A minibinder against a CobW C-terminal domain

The starting design was an 87-residue minibinder that laid two helices across the strands and an adjoining loop of its target, a CobW C-terminal domain-containing protein from Synechococcus. All structures and outcomes described here were computed rather than measured.

Target sequence: MVKLDGVWDRQTLEALLRQQFTAMGLLRAKGYAAIAGKSLPLMIQAVGPRLETWYQARSDYRGGLTLVLIGLAVDPAPLRTALRDLRLPPS

Starting design: SLTMQERIEQMMLNFVLIYKNLPMEEAVEELRDIAKQLVENSDIEGVVIKEEGGKIKVYIVTKDGERFLVIIDLENEDRPVEVYRLN

Backbone model:
């Protein structure tokens, strides 16, 4: 699981996720992220090569990013580092 | 440096995190799709999935001939996944 505080830009986040999910041989991913200028979280779901995202309210949302990854040999550490480096600076 | 058993356990714990709020039948359907991808794309030779007594039993055979039983209980928050090596 990857869990980070902060806020992301939707376009750069989606580009990173597509690249990283392909590189790590991911089977499934699910979670959400805080996006700059949006009050709702961006929901994130990946099934094989397909990444789907949409804004949706959720009662347990407290900001930040949470991703759960399914794969037999998936290491979350490189993805966590890339996501941490990609998050926007505090305004 | 995780063993195959540890990798299976971690993957199934993450499966429970994602799918614990689905009806059993829908969670099993997702698991069958994941199992197909495991057989197609990894060191897994075969997977058999059975529902028994409100639990999901997953029998896994690796290409190296290791055999595992995974017991998934979506209603047990303390121990949702158990993994046993059969050989």
């Amino acid at each position: 699981m990857v869990k980070l505080d902060g806020v992301w830009d939707r376009q750069t986040l989606e580009a990173l996720l597509r690249q990283q999910f392909t590189a790590m041989g991911l089977l499934r991913a699910k979670g959400y992220a805080a996006i700059a200028g949006k009050s709702l979280p961006l929901m994130i779901q990946a099934v094989g090569p397909r990444l789907e995202t949409w804004y949706q309210a959720r009662s347990d949302y407290r900001g930040g990013l949470t991703l759960v990854l399914i794969g037999l040999a998936v290491d979350p550490a490189p993805l966590r580092t890339a996501l941490r480096d990609l998050r926007l600076p505090p305004s | 440096s995780l063993t195959m058993q540890e990798r299976i356990e971690q993957m199934m714990l993450n499966f429970v995190l994602i799918y614990k709020n689905l009806p059993m039948e829908e969670a099993v359907e997702e698991l069958r799709d994941i199992a197909k991808q495991l057989v197609e794309n990894s060191d897994i030779e075969g997977v058999v999935i059975k529902e028994e007594g409100g639990k999901i039993k997953v029998y896994i055979v690796t290409k190296d001939g290791e055999r595992f039983l995974v017991i998934i209980d979506l209603e047990n928050e303390d121990r949702p996944v158990e993994v046993y090596r059969l050989n």

The binder's first helix set Met4, Met11, Phe15, Leu17 and Ile18 along a largely hydrophobic stretch formed by the target's Val68, Ile70 and Leu72, while its Asn14 hydrogen-bonded to the backbone of target Leu69. From the second helix, Ile34 and Leu38 covered target Leu27, Arg28 and Ile70, and Glu30 and Gln37 made polar contacts with that arginine. Each trial made replacements in the best design so far, called the parent.

In trial 1, Arg7Tyr + Asn14Trp greatly weakened predicted binding relative to the parent. The variant could not be placed reliably on the target. Asn14 had sat against the target's strand, where a bulky indole may not fit, though Tyr7 could also have contributed.

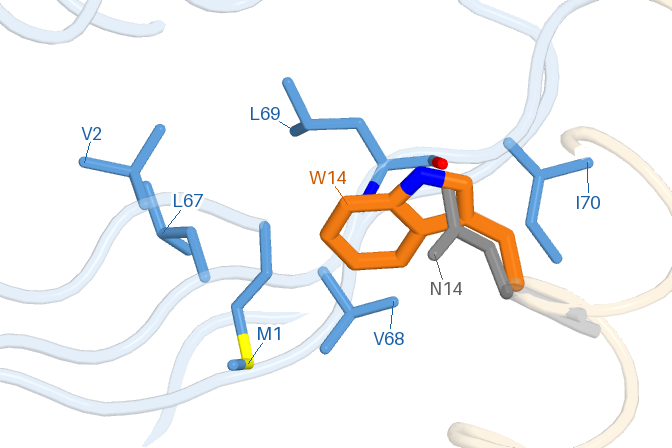
Asn14Trp overlaid on the parent's pose near target Val68, Leu69 and Ile70, with the old side chain gray, the new one orange and the target's residues blue. The close-ups each come from a single predicted structure, whose polar contacts are dashed; the text counts only contacts that most of the models share.

Trial 2, Ile18Met + Glu29Gln, brought a predicted gain in complex formation and became the parent. Met18 kept the isoleucine's contacts with target Lys30, Val68 and Ile70 and also reached Arg28 and Ala29. Binder position 29 made no lasting contact either way, so the longer, flexible methionine was the likelier cause.

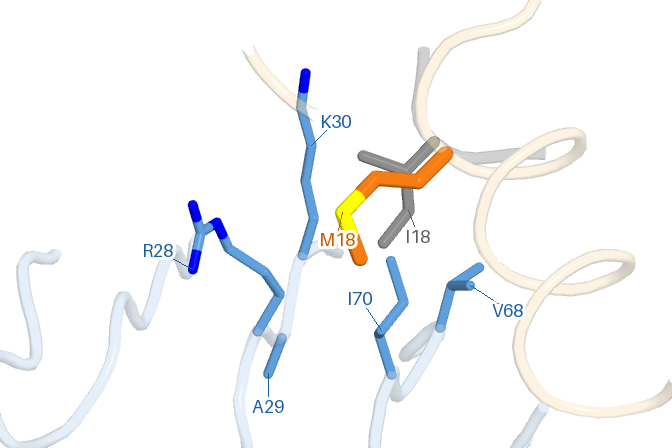
Ile18Met among target Arg28, Ala29, Lys30, Val68 and Ile70.

The computed effect of Asn14Ser + Asn41Lys, in trial 3, was about neutral, and the parent stayed. Serine gave up the packing against target Val68 and Leu69 but preserved the hydrogen bond to the Leu69 backbone, which may have been what mattered. Lys41 only grazed target Leu27.

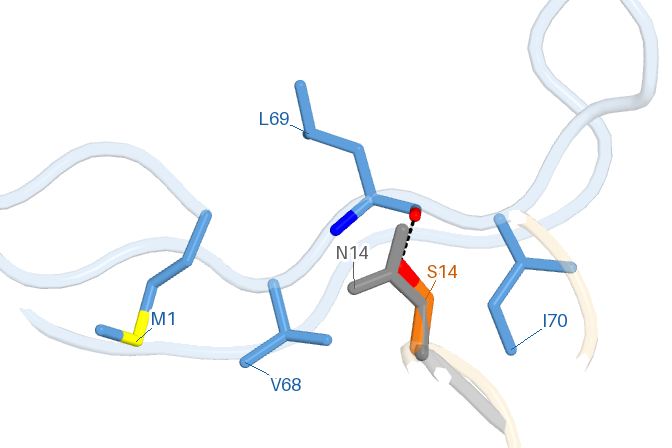
Asn14Ser beside target Val68, Leu69 and Ile70.

With Asp33Glu + Ile34Val + Leu38Gly, in trial 4, the binder was predicted to grip far worse. Val34 no longer reached target Ile70, and Gly38 left Leu27 nearly uncovered, while Glu33 remained marginal. A new hydrogen bond from binder Tyr19 to target Arg28 did not compensate. Lost hydrophobic bulk probably hurt, and glycine may also have loosened the helix.

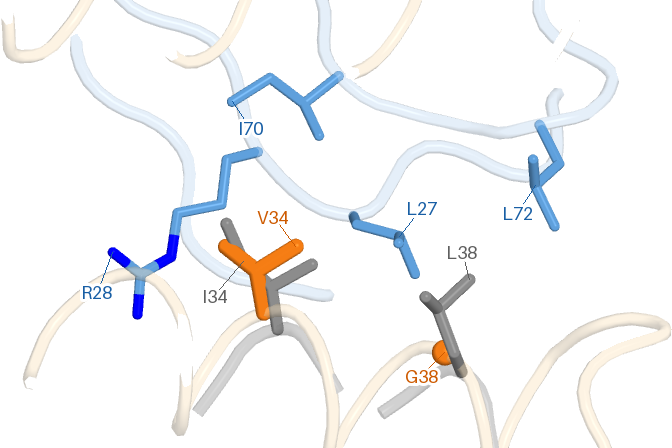
Ile34Val and Leu38Gly facing target Leu27, Arg28 and Ile70.

In trial 5, Met4Gln + Tyr19His left modelled binding much weaker than the parent's. Met4 had rested against target Leu72, which the polar glutamine hardly met. His19 lost the tyrosine's faint contact with target Arg28, and the smaller ring might also have supported the binder's fold less well.

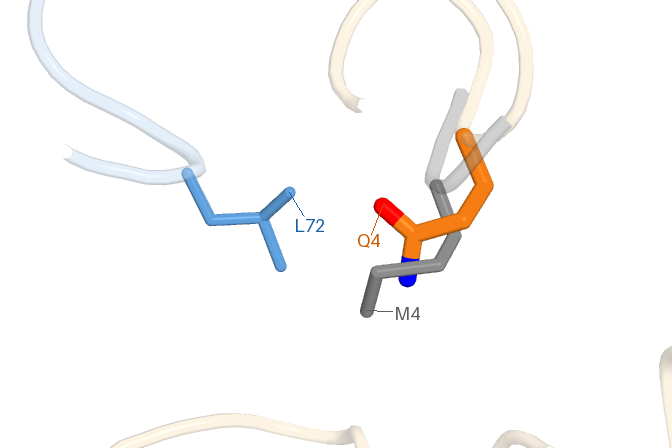
Met4Gln next to target Leu72.

Trial 6, Asn14Ser + Ser42Thr, made no real difference to predicted complex formation and was not kept. Ser14 again held the backbone hydrogen bond with less packing. Thr42, with its extra methyl group, settled against target Leu72, and binder Tyr19 and Gln37 gained hydrogen bonds to target Arg28 and the Leu27 backbone, respectively. Gains and losses may have cancelled.

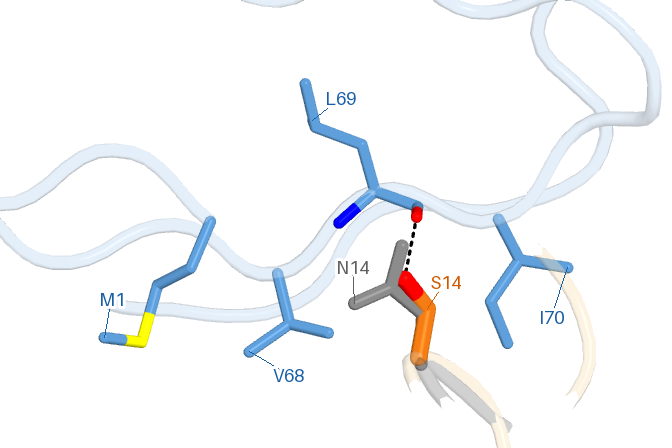
Asn14Ser alongside target Met1, Val68, Leu69 and Ile70.

The predicted effect of Gln37Asp + Ser42Thr, in trial 7, was favorable, and both were carried forward. Asp37 turned a hydrogen bond with target Arg28 into a salt bridge, while binder Glu30 lost its own bridge to that arginine. Thr42 again lay against target Leu72. The neutral result of trial 6 pointed toward the better-placed charge, although Asp37 was not tested alone.

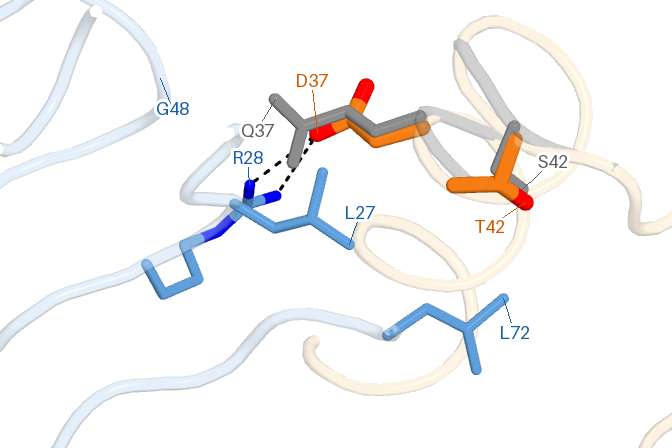
Gln37Asp and Ser42Thr with target Leu27, Arg28 and Leu72.

With Asn14Glu + Leu17Glu + Asn41Lys, in trial 8, the binder was predicted to grip better, and it became the parent. Glu14 retained the hydrogen bond to target Leu69 and added one to the backbone of target Met1. Both glutamates lay against Met1 and Val68, whereas Lys41 just brushed target Leu27. Engaging the target's N-terminus plausibly explained the gain.

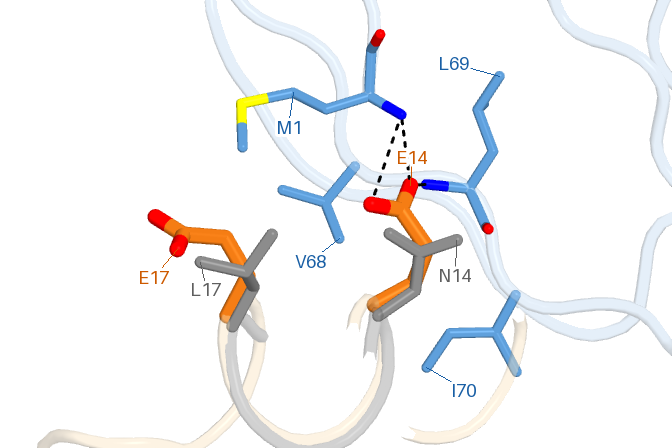
Asn14Glu and Leu17Glu near target Met1, Val68 and Leu69.

In trial 9, Arg7Ala + Glu14Thr + Glu17Leu sharply weakened predicted binding. Thr14 touched target Ile70 but made neither backbone hydrogen bond, Leu17 did not engage target Met1, and binder Phe15 came away from Ile70. Ala7 still met target Leu72 and added Ala73, so the damage more likely arose at binder positions 14 and 17.

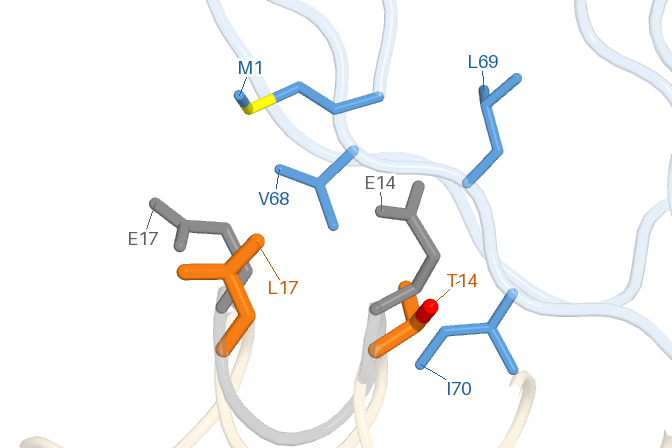
Glu14Thr and Glu17Leu opposite target Met1, Val68, Leu69 and Ile70.

Trial 10, Arg7Met + Tyr19Phe, made little difference to modelled complex formation, so the parent stood. Met7 lay against target Leu72, as the arginine had, and also met Ala73. Phe19 kept only a faint contact with target Ile70. Neither the arginine's charge nor the tyrosine's hydroxyl seemed essential.

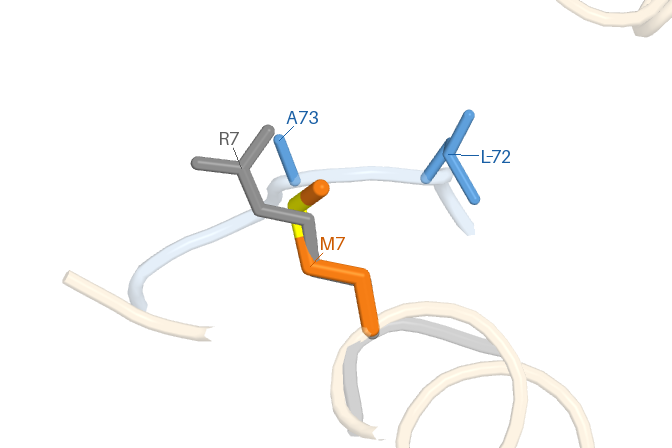
Arg7Met beside target Leu72 and Ala73.

The computed effect of Leu38Trp + Lys41Met, in trial 11, was strongly unfavorable. Trp38 kept the leucine's contact with target Leu27 and extended to Leu72, and Met41 closed in on Leu27. These added contacts did not explain the loss, though crowding by the tryptophan was one possibility.

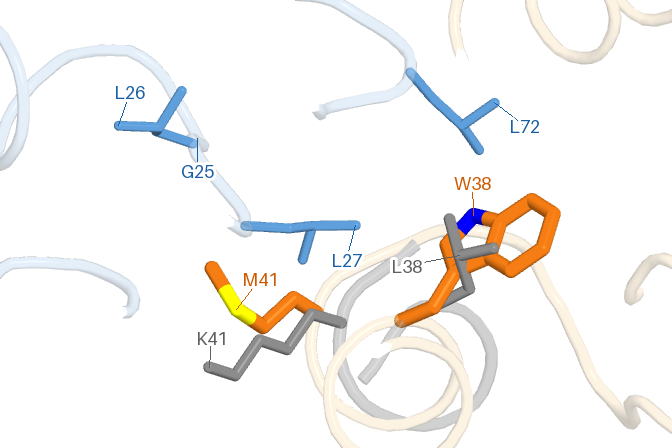
Leu38Trp and Lys41Met around target Leu27 and Leu72.

With Ile8Asp + Glu17Leu + Ile34Glu, in trial 12, the binder was predicted to grip far worse. No dependable bound arrangement emerged. Ile34 had covered target Arg28 and Ile70, and Ile8 had skimmed target Leu72, so both new carboxylates may have landed in greasy surroundings. The replacement at 17 also removed a residue that had reached target Met1.

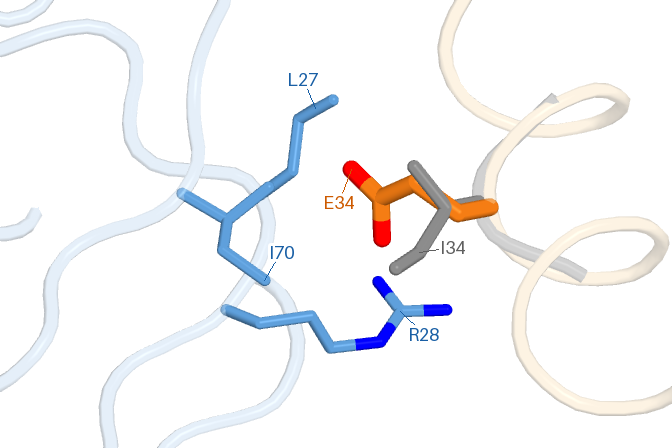
Ile34Glu overlaid on the parent's pose by target Leu27, Arg28 and Ile70.

In trial 13, Glu17Asp + Tyr19Gln weakened predicted binding by a wide margin. Asp17 still met target Met1 and Val68, Gln19 lost only glancing contacts, and binder Glu30 regained its salt bridge to target Arg28. The contacts offered little explanation. Aspartate's poor fit to helices, or the loss of a large aromatic ring at 19, may have unsettled the binder itself.

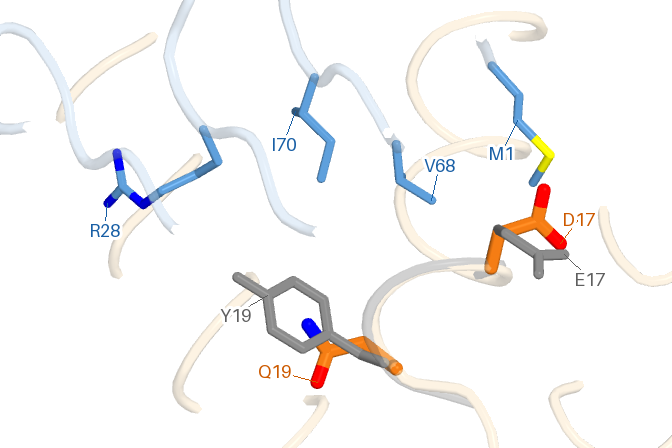
Glu17Asp and Tyr19Gln with target Met1, Arg28, Val68 and Ile70.

Trial 14, Glu14Ala + Met18Gln, caused a large predicted loss in complex formation. Alanine's methyl group could make neither hydrogen bond to the target's backbone, and Gln18 kept only target Lys30 and Ile70 from the methionine's broad footprint. Binder Met11 and Phe15 also lost Ile70, suggesting that the first helix had shifted.

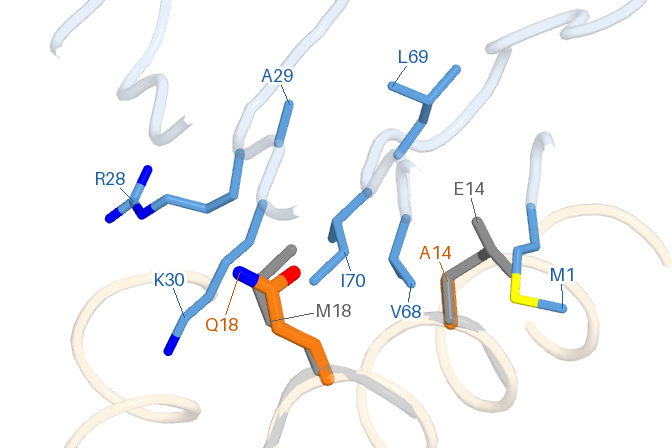
Glu14Ala and Met18Gln across target Met1, Lys30, Val68, Leu69 and Ile70.

The modelled effect of Glu14Asp + Glu51Lys, in trial 15, was unfavorable. Asp14 had the same charge as glutamate but lost both backbone hydrogen bonds, and binder Phe15 slipped off target Ile70. Binder position 51 stayed clear of the target, so the likelier fault lay at 14, where charge alone seemed insufficient without suitable hydrogen-bond geometry.

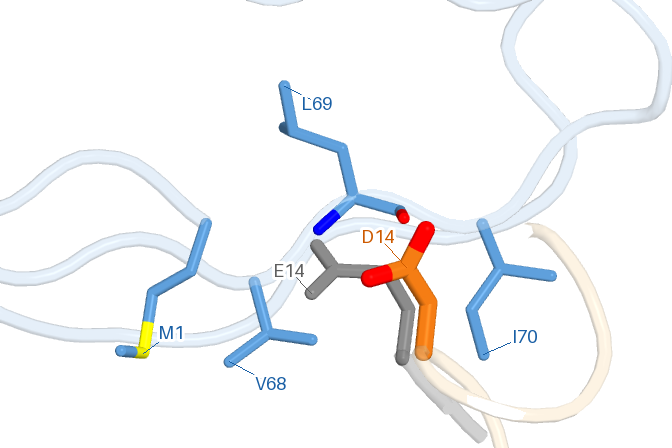
Glu14Asp near target Met1, Val68, Leu69 and Ile70.

With Met11Lys + Leu38Tyr, in trial 16, the binder was predicted to grip far worse. Its position on the target became uncertain. Met11 had spanned target Ile70, Gly71 and Leu72, a nonpolar patch ill suited to a charge, and Tyr38 put a large ring where leucine had met target Leu27. Either could have been responsible.

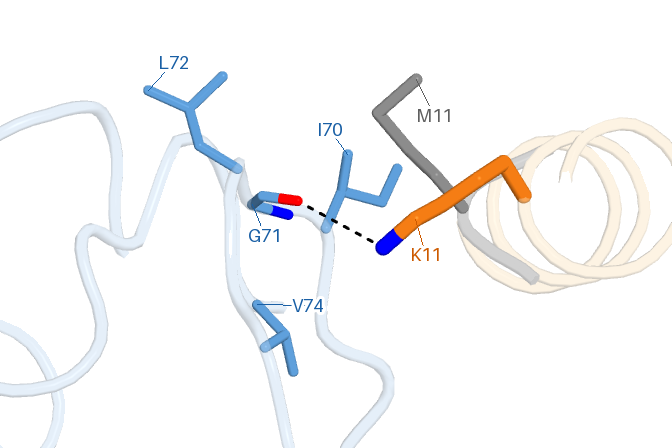
Met11Lys by target Ile70, Gly71, Leu72 and Val74.

In trial 17, Met4Asn + Glu17Phe made predicted binding much weaker than the parent's. Asn4 lost target Leu72, much as glutamine nearly had earlier. Phe17 still met target Met1 and Val68, but binder Phe15 lost target Ile70. The missing methionine, a helix nudged by the new ring, or both may have been to blame.

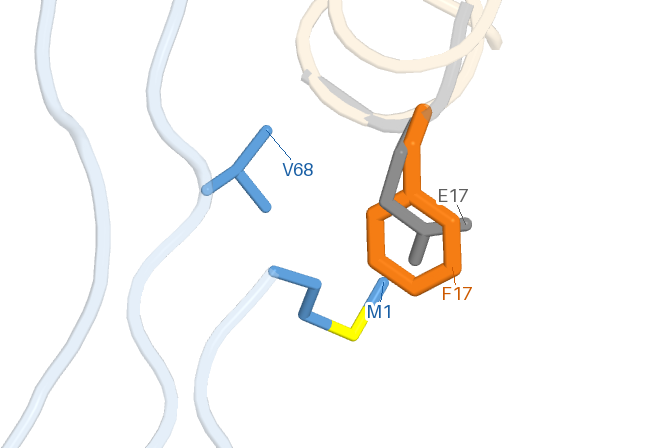
Glu17Phe against target Met1 and Val68.

The best design was therefore the parent from trial 8, carrying Asn14Glu + Leu17Glu + Ile18Met + Glu29Gln + Gln37Asp + Asn41Lys + Ser42Thr. Its predicted binding was far better than the starting design's, and its interface was modelled with confidence.

Final design: SLTMQERIEQMMLEFVEMYKNLPMEEAVQELRDIAKDLVEKTDIEGVVIKEEGGKIKVYIVTKDGERFLVIIDLENEDRPVEVYRLN

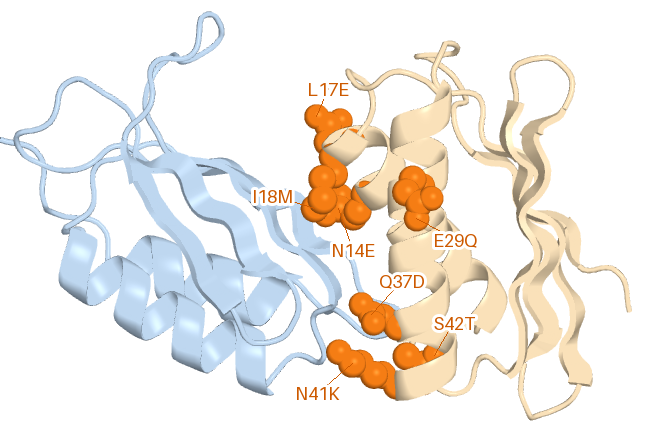
The final complex, with the target pale blue, the binder pale orange and the side chains that differ from the start as orange spheres.

For this target, the predictions favored hydrophobic cover with a few well-placed polar groups. Binder Met11, Phe15, Met18 and Ile34 surrounded target Ile70, while binder Met4, Thr42 and Ile44 gathered at target Leu72, and binder Leu38 covered target Leu27. On the polar side, the binder did best with Glu14 hydrogen-bonding to the backbone of target Met1 and Leu69, Glu17 lying against Met1 and Val68, and Asp37 pairing with target Arg28.

The predictions disfavored polar or charged side chains at binder positions 4, 11, 18 and 34, glycine or large rings at 38, and anything at 14 that gave up the backbone hydrogen bonding. At 19, phenylalanine was tolerated, whereas histidine and glutamine were in losing variants. Because replacements always came in groups, these preferences remain inferences, and extra contacts alone did not ensure better predicted binding.